Notes on a minibinder against an Actinomyces UPF0033 protein

The target was a UPF0033 domain-containing protein from Actinomyces.

Target sequence: MRTVLETTGQVCPFPVIEAEEAMEDLDIGDELVIGFDCTQGTQSLPAWAADNGYTVTEFERTGDAAWTITVRK

Starting binder sequence: SLSIEERIDAATPLIIKFKRALREGGGRLLPGSRFTRADHAELVSLLEQIVDYYRERDRRAYDQLRAVLDEVRANQ

Computed backbone of the complex, before any changes:
């Protein structure tokens, strides 16, 4: 199951915070698609995923300072 | 002395821990919560520094992080 979390407009560290909250409601094997535009998130979201044993399955730039990262629980 | 990025990185797990503890306690910090007094003191200190850094630099960051600081201060 894929859930989309749009965090554009939120400053760091809020994309990570919201992603962690969203993961609490997901099952193992589900994917969370996170849209964000805070530059530090390009480092903090992968680090957060690794710290929790989640897998980054997609990571792409979607605009000048915007990205999407997909994380599987 | 930590950079702003390092302060944000240090605060992030504490904010997550705080919000999880509130959710587990139905909107309040319960006795025996994993979010300790030491965690609370450290998070307040980090957030005060981050908020102070953004006060005259980034109104959006200031507003959003000040809201977190206010919430943490209200829940001791």
């Amino acid at each position: 199951m894929r859930t989309v979390l749009e965090t554009t407009g939120q400053v760091c560290p809020f994309p990570v915070i919201e992603a962690e909250e969203a993961m609490e409601d997901l099952d193992i094997g589900d994917e969370l698609v996170i849209g964000f535009d805070c530059t530090q998130g390009t480092q903090s979201l992968p680090a957060w995923a690794a710290d929790n044993g989640y897998t980054v399955t997609e990571f792409e730039r979607t605009g000048d300072a915007a990205w999407t990262i997909t994380v599987r629980k | 002395s930590l950079s702003i990025e390092e302060r944000i990185d240090a605060a992030t797990p504490l904010i997550i821990k705080f919000k999880r503890a509130l959710r587990e306690g139905g909107g309040r910090l319960l006795p025996g919560s994993r979010f300790t007094r030491a965690d609370h003191a450290e998070l307040v200190s980090l957030l005060e520094q981050i908020v102070d850094y953004y006060r005259e630099r980034d109104r959006r960051a200031y507003d959003q992080l000040r809201a977190v600081l206010d919430e943490v201060r209200a829940n001791q």

All structures and changes in binding described here were computed predictions, and none was checked by measurement.

Round 1 applied I8→Q + R23→H + R60→Y to the starting binder, and predicted binding was much weaker. In binder helix 1, I8 had rested against target P13 and R23 had formed salt bridges with target E24 and D25. In helix 3, R60 had lain along target G9 and V11, hydrogen bonding to the G9 backbone. The variant could not be placed reliably on the target, and the loss could not be assigned to any one swap. The starting binder remained the parent sequence.

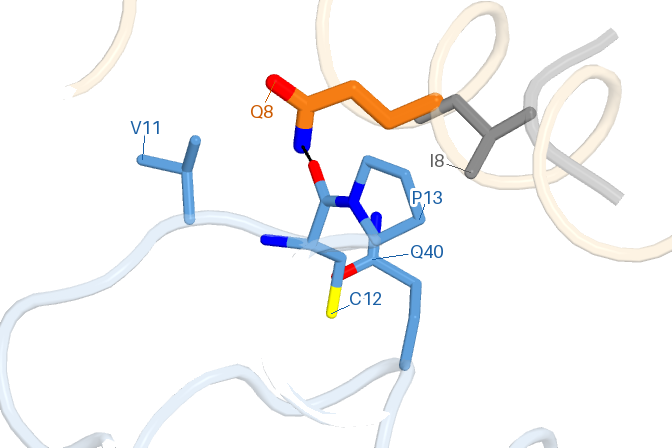
Binder swap I8→Q, with the old side chain in gray, the new one in orange, and target V11, C12, P13 and Q40 in blue. The close-ups each come from a single predicted structure, whose polar contacts are dashed; the text counts only contacts that most of the models share.

Round 2 tried A61→I, which ranked worse. The small helix 3 alanine had sat against target V11. No dependable pose emerged for the isoleucine variant, but a branched side chain may have been too bulky for so close an approach. The swap was dropped.

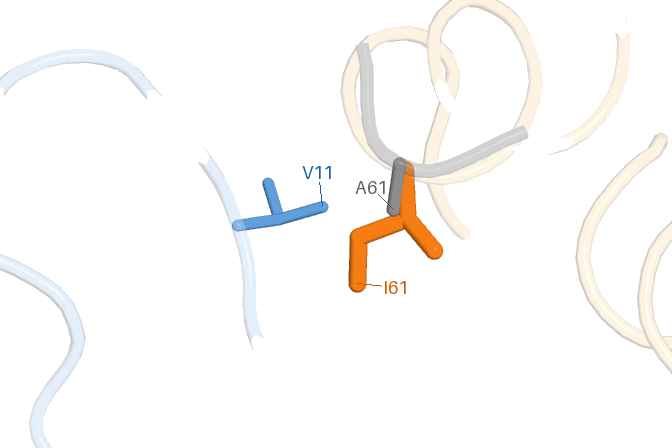
Binder swap A61→I beside target V11.

In round 3, I16→V + R20→K + L65→S left predicted binding essentially unchanged. In helix 1, valine kept the isoleucine's contact with target E20 but not I17, and lysine traded the arginine's salt bridges to target E20 and E24 for a hydrogen bond to target N52. In helix 3, serine still touched target F14. Elsewhere, binder K19 gained a salt bridge to target E21, while binder Q64 lost its hydrogen bonds to the target backbone. Gains and losses may have cancelled, and the parent sequence was kept.

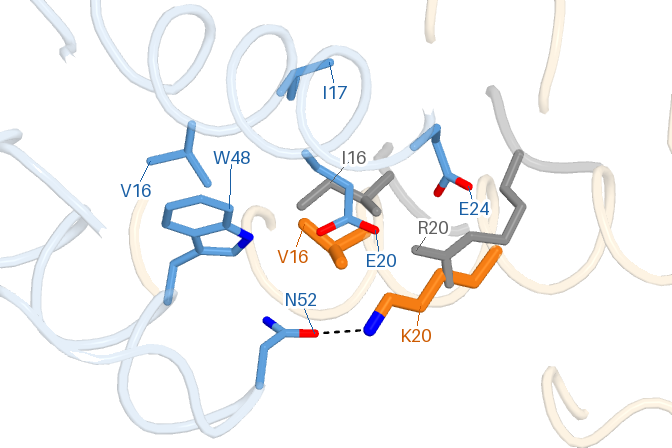
Binder swaps I16→V + R20→K near target V16, I17, E20, E24, W48 and N52.

Round 4 combined D9→L + I16→K + R20→Q, giving what was expected to be a far weaker binder. Along helix 1, D9 had hydrogen bonded to target Q40, I16 had covered target I17 and E20, and R20 had paired with target E20 and E24. The new binding mode was uncertain. Putting a charge at a packing position while removing one opposite the glutamates was a plausible cause, though neither was isolated. All three swaps were discarded.

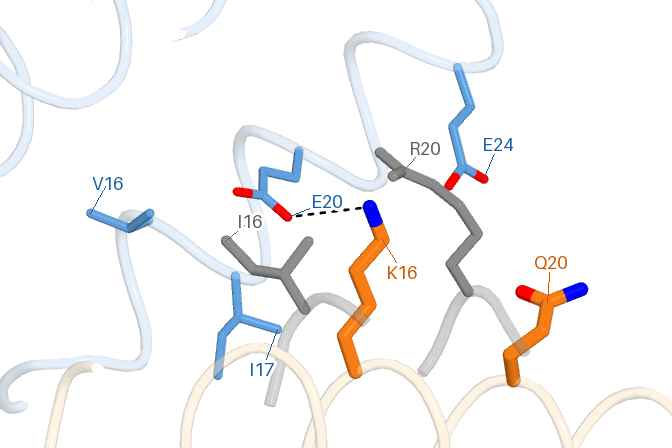
Binder swaps I16→K + R20→Q with target V16, I17, E20 and E24.

Round 5 made the swap A61→S and ranked level with the parent sequence. Serine met target V11 as alanine had. Binder K19 picked up a salt bridge to target E21, and binder T12 lost touch with target V16. Together with round 2, this suggested that small size mattered more than polarity at position 61. Alanine stayed.

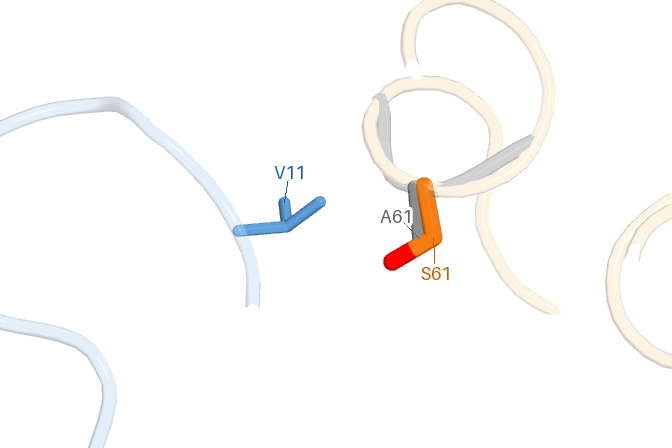
Binder swap A61→S next to target V11.

With T12→F + K19→H + R23→D in round 6, predicted binding was sharply reduced. These helix 1 residues had faced the target, T12 against its P13 and V16, K19 against its I17, and R23 paired with its E24 and D25. No trustworthy complex was obtained. Aspartate could have been repelled by the acidic patch, and phenylalanine could have crowded the proline, but the effects were not separable. The parent sequence stood.

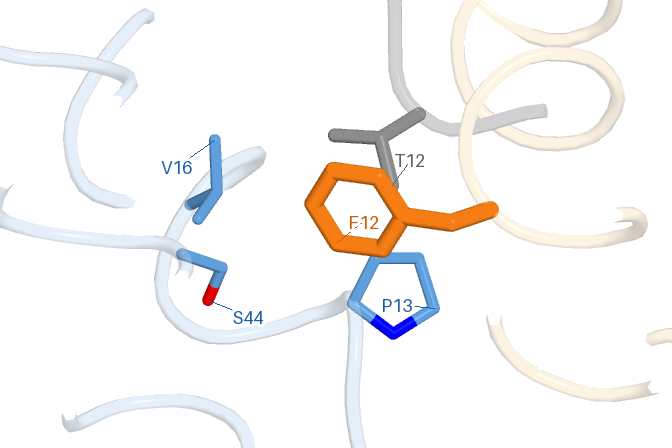
Binder swap T12→F among target P13, V16 and S44.

Round 7 tested E5→Q, and predicted binding was about the same. Near the start of helix 1, E5 had leaned on target Q40 and made a backbone hydrogen bond to it. The new glutamine only grazed that residue, and the bond from binder D9 to target Q40 also disappeared. This edge of the interface therefore seemed to contribute little. The swap was not kept.

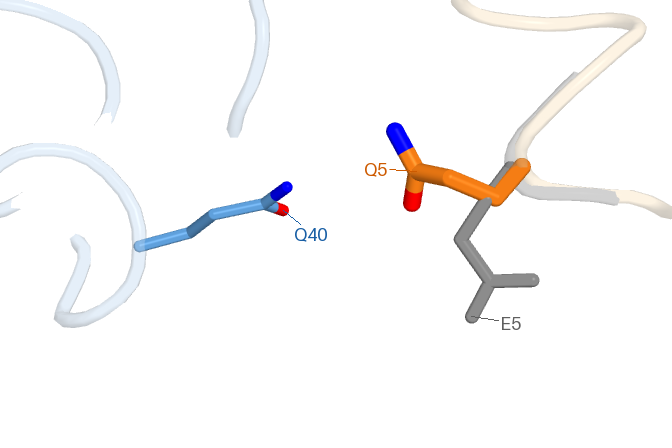
Binder swap E5→Q near target Q40, with the old binder laid onto the new pose.

Round 8 introduced I16→T, and predicted binding was weaker. Threonine hydrogen bonded to target E20 but gave up the isoleucine's packing against target I17 and E20. Contacts from binder E5 and D9 to target Q40 also fell away. A polar bond apparently did not repay the loss of nonpolar surface at position 16, and isoleucine was retained.

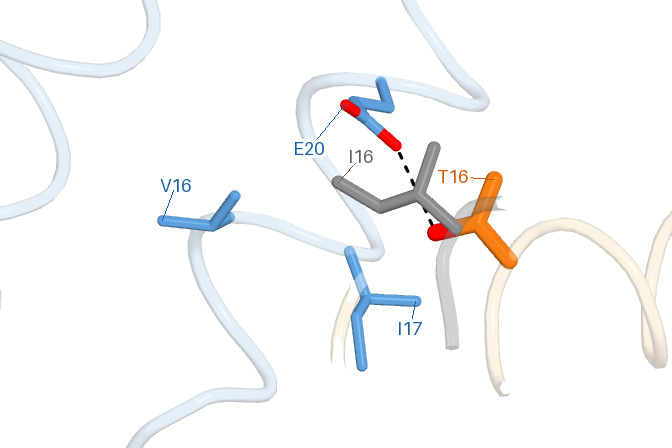
Binder swap I16→T facing target V16, I17 and E20.

In round 9, L65→M ranked about the same as the parent sequence. Methionine lay against target F14 just as leucine had, so one aliphatic side chain seemed to stand in for another without adding anything. Contacts with target Q40 were again lost at no evident cost. Leucine stayed in place.

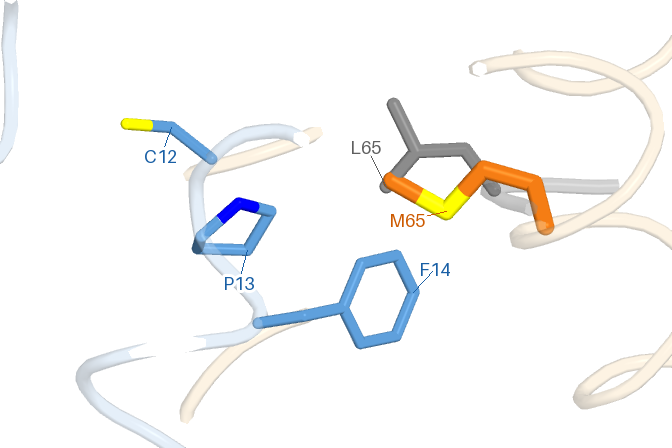
Binder swap L65→M with target C12, P13 and F14.

Round 10 tried P31→K, and predicted binding was effectively unchanged. The position lay in a binder loop where neither proline nor lysine made lasting contact with the target, which probably explained the lack of effect. The swap was set aside.

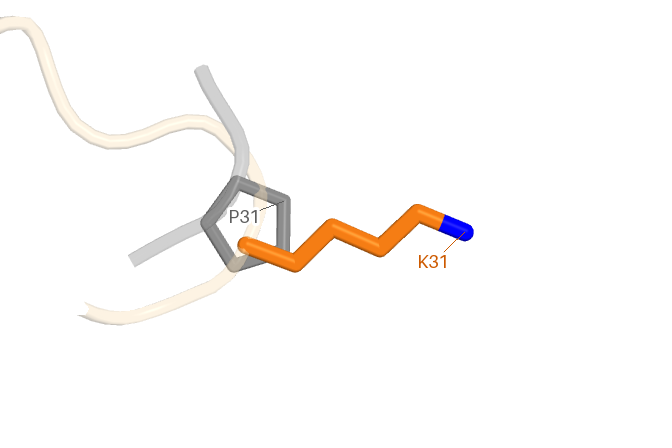
Binder swap P31→K, with no target residue near enough to be drawn.

Round 11 combined I16→M + K19→R + R60→K, and predicted binding was improved. Methionine preserved the packing against target I17 and E20. Arginine at 19 still touched target I17 and added a salt bridge to E21, while binder R23 exchanged target D25 for E21 as a partner. Lysine at 60 held on to target V11 but lost the arginine's contacts with target G9. Better charge pairing around E21 may have helped, though no swap could be credited alone. This variant became the parent sequence.

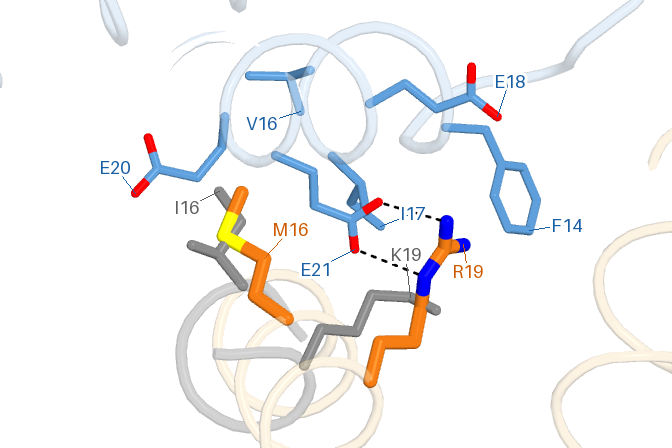
Binder swaps I16→M + K19→R opposite target F14, V16, I17, E18, E20 and E21.

Round 12 made the swap I15→K, which ranked far worse. In helix 1, I15 had formed a hydrophobic contact with target I17, and the lysine variant had no well-defined position on the target. The likely cost was a charged group forced into nonpolar surroundings. Isoleucine was kept.

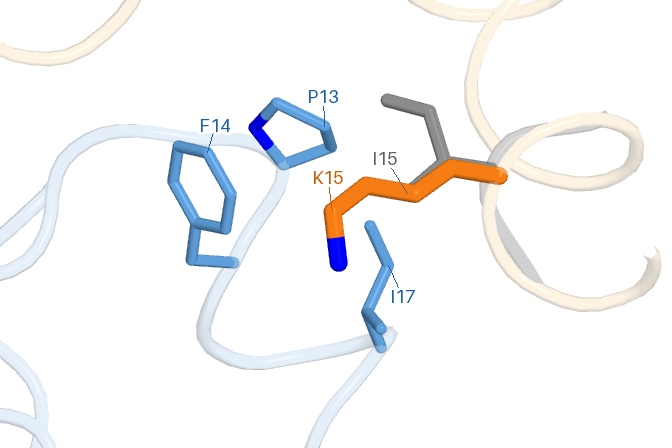
Binder swap I15→K near target P13, F14 and I17, with the variant laid onto the earlier design's pose.

After Q64→F in round 13, predicted binding was much weaker. The helix 3 glutamine had hydrogen bonded to the backbone of target G9 and V11 while nestling against Q10 and V11. Phenylalanine kept that packing and reached target F14, but its ring could not supply the hydrogen bonds. Binder K60 also left target V11 for a salt bridge with target D37. Covering polar backbone with a bulky ring may have been the problem, since round 3 had lost the same bonds without an overall penalty. The swap was rejected.

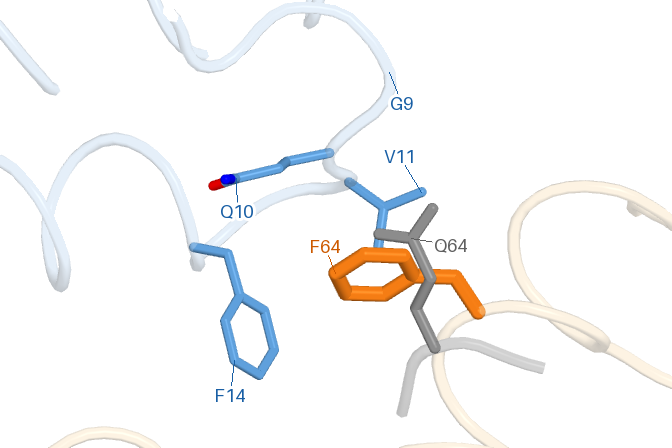
Binder swap Q64→F against target G9, Q10, V11 and F14.

Round 14 tested L65→F, and the variant was expected to be a stronger binder. Leucine had touched only target F14, whereas phenylalanine spanned target P13 and F14. A flat aromatic ring suits both proline and another aromatic ring, and this wider coverage could explain a gain that methionine had not delivered. Binder R23 also moved a salt bridge from target E21 back to D25. F65 entered the parent sequence.

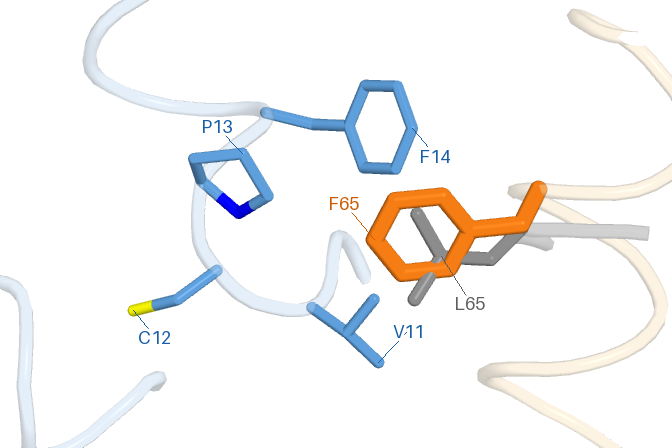
Binder swap L65→F beside target V11, C12, P13 and F14.

Round 15 applied T12→L + R23→N + F65→A, and predicted binding was greatly reduced. Binder T12 had contacted target P13 and I17, binder R23 had bonded to target E24, D25 and the E21 backbone, and binder F65 had covered target P13 and F14. The variant's pose was too uncertain to read. Removing the charge and the ring while enlarging position 12 probably disturbed several parts of the interface at once. None of the swaps was carried forward.

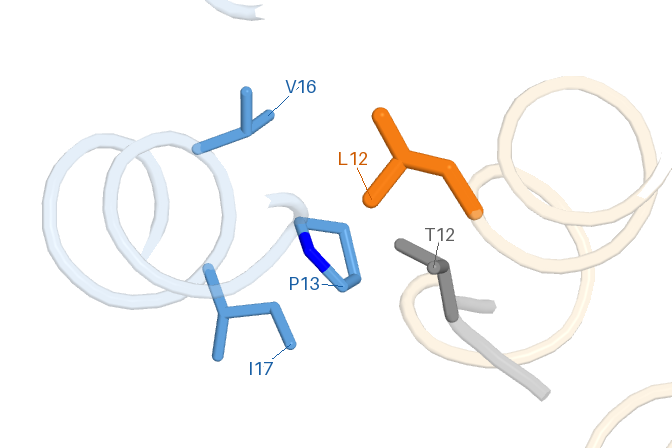
Binder swap T12→L with target P13, V16 and I17.

In round 16, V68→M ranked better. Both helix 3 side chains lay against target F14. Elsewhere, binder R23 settled against target E21 and binder R19 came away from target I17. The longer, more flexible methionine may have fitted the ring more closely, but the contacts alone did not explain the gain. M68 joined the parent sequence.

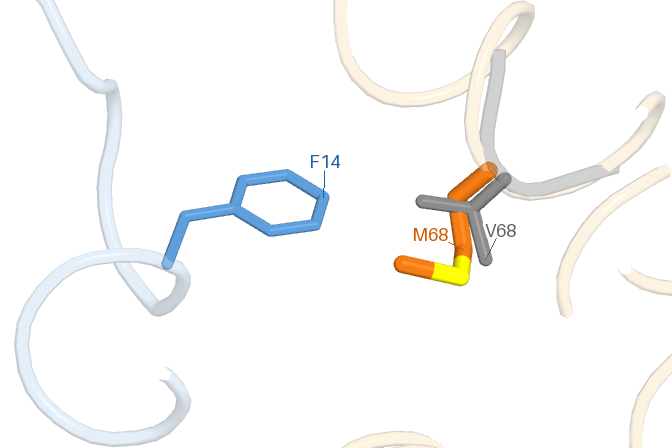
Binder swap V68→M next to target F14.

Round 17 tried K60→N, and predicted binding was weaker. In the current parent sequence, K60 had hydrogen bonded to the backbone of target G9 and stretched across target G9 and V11. Asparagine kept the hydrogen bond but lost the packing, suggesting that the long aliphatic stem of lysine was useful in its own right. Lysine was retained.

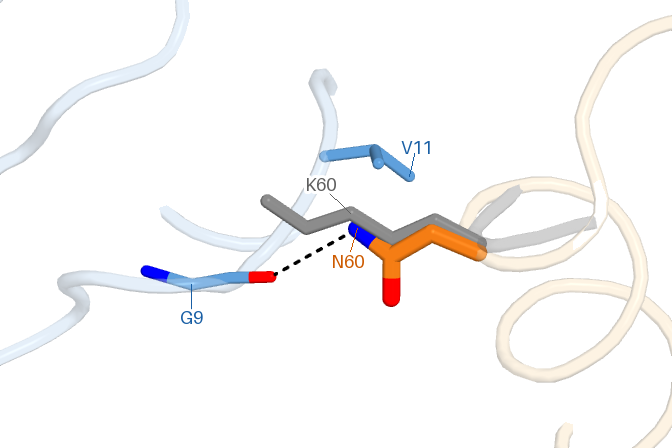
Binder swap K60→N near target G9 and V11.

Round 18 repeated A61→S on the updated parent sequence, and predicted binding was about unchanged. Alanine had sat against target V11, which serine now only brushed. As in round 5, a small side chain appeared to be enough, and the swap was not adopted.

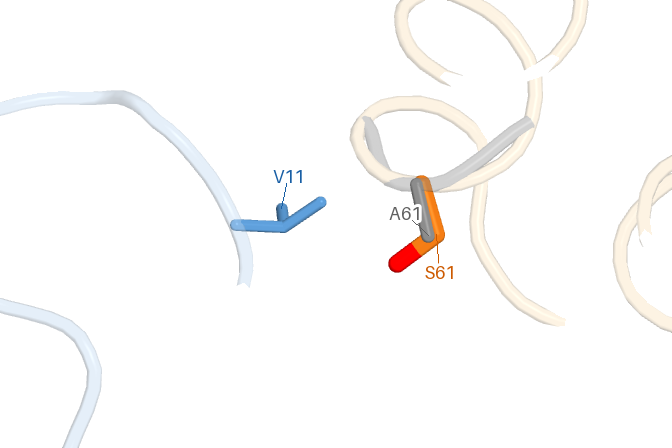
Binder swap A61→S alongside target V11.

The best design overall came from round 16. It carried I16→M + K19→R + R60→K + L65→F + V68→M, ranked far better than the starting binder, and had a confidently predicted interface.

Final binder sequence: SLSIEERIDAATPLIMKFRRALREGGGRLLPGSRFTRADHAELVSLLEQIVDYYRERDRKAYDQFRAMLDEVRANQ

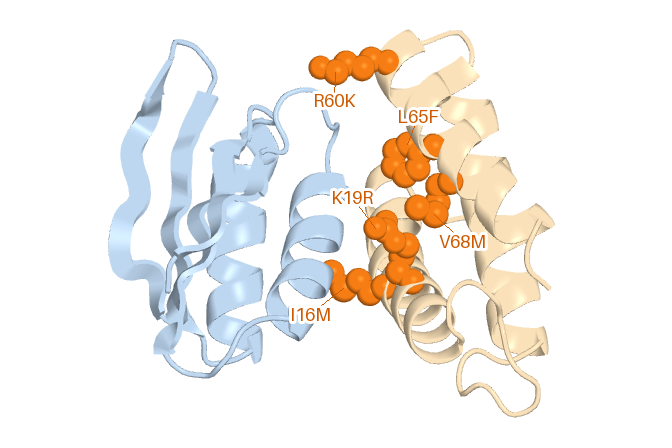
The whole final complex, with the target in pale blue, the binder in pale orange, and the side chains that differ from the start as orange spheres.

The predictions favored a binder that covered the target's nonpolar patch at V11, P13, F14 and I17 and met the adjacent acidic helix with positive charge. On binder helix 1, I8, T12, I15 and M16 covered target P13 and I17, and single swaps supported keeping positions 15 and 16 hydrophobic. Binder R19, R20 and R23 paired with target E18, E20, E21, E24 and D25, although these positions were only ever changed alongside others, so their separate worth remained uncertain.

On binder helix 3, the predictions favored an aromatic ring at 65 over target P13 and F14, and methionine at 68 against target F14. The target loop from G9 to V11 was best served by a long side chain with a hydrogen-bonding tip at binder position 60, a small residue at 61, and glutamine at 64 to bond with its backbone. Swaps at binder positions 5 and 31 made little difference. The changes to avoid were a charge such as lysine at 15, a short polar residue at 16 or 60, branched bulk at 61 and an aromatic ring at 64. Every variant that enlarged T12 or removed the positive charge at 23 also ranked far worse, though always in combination with other swaps.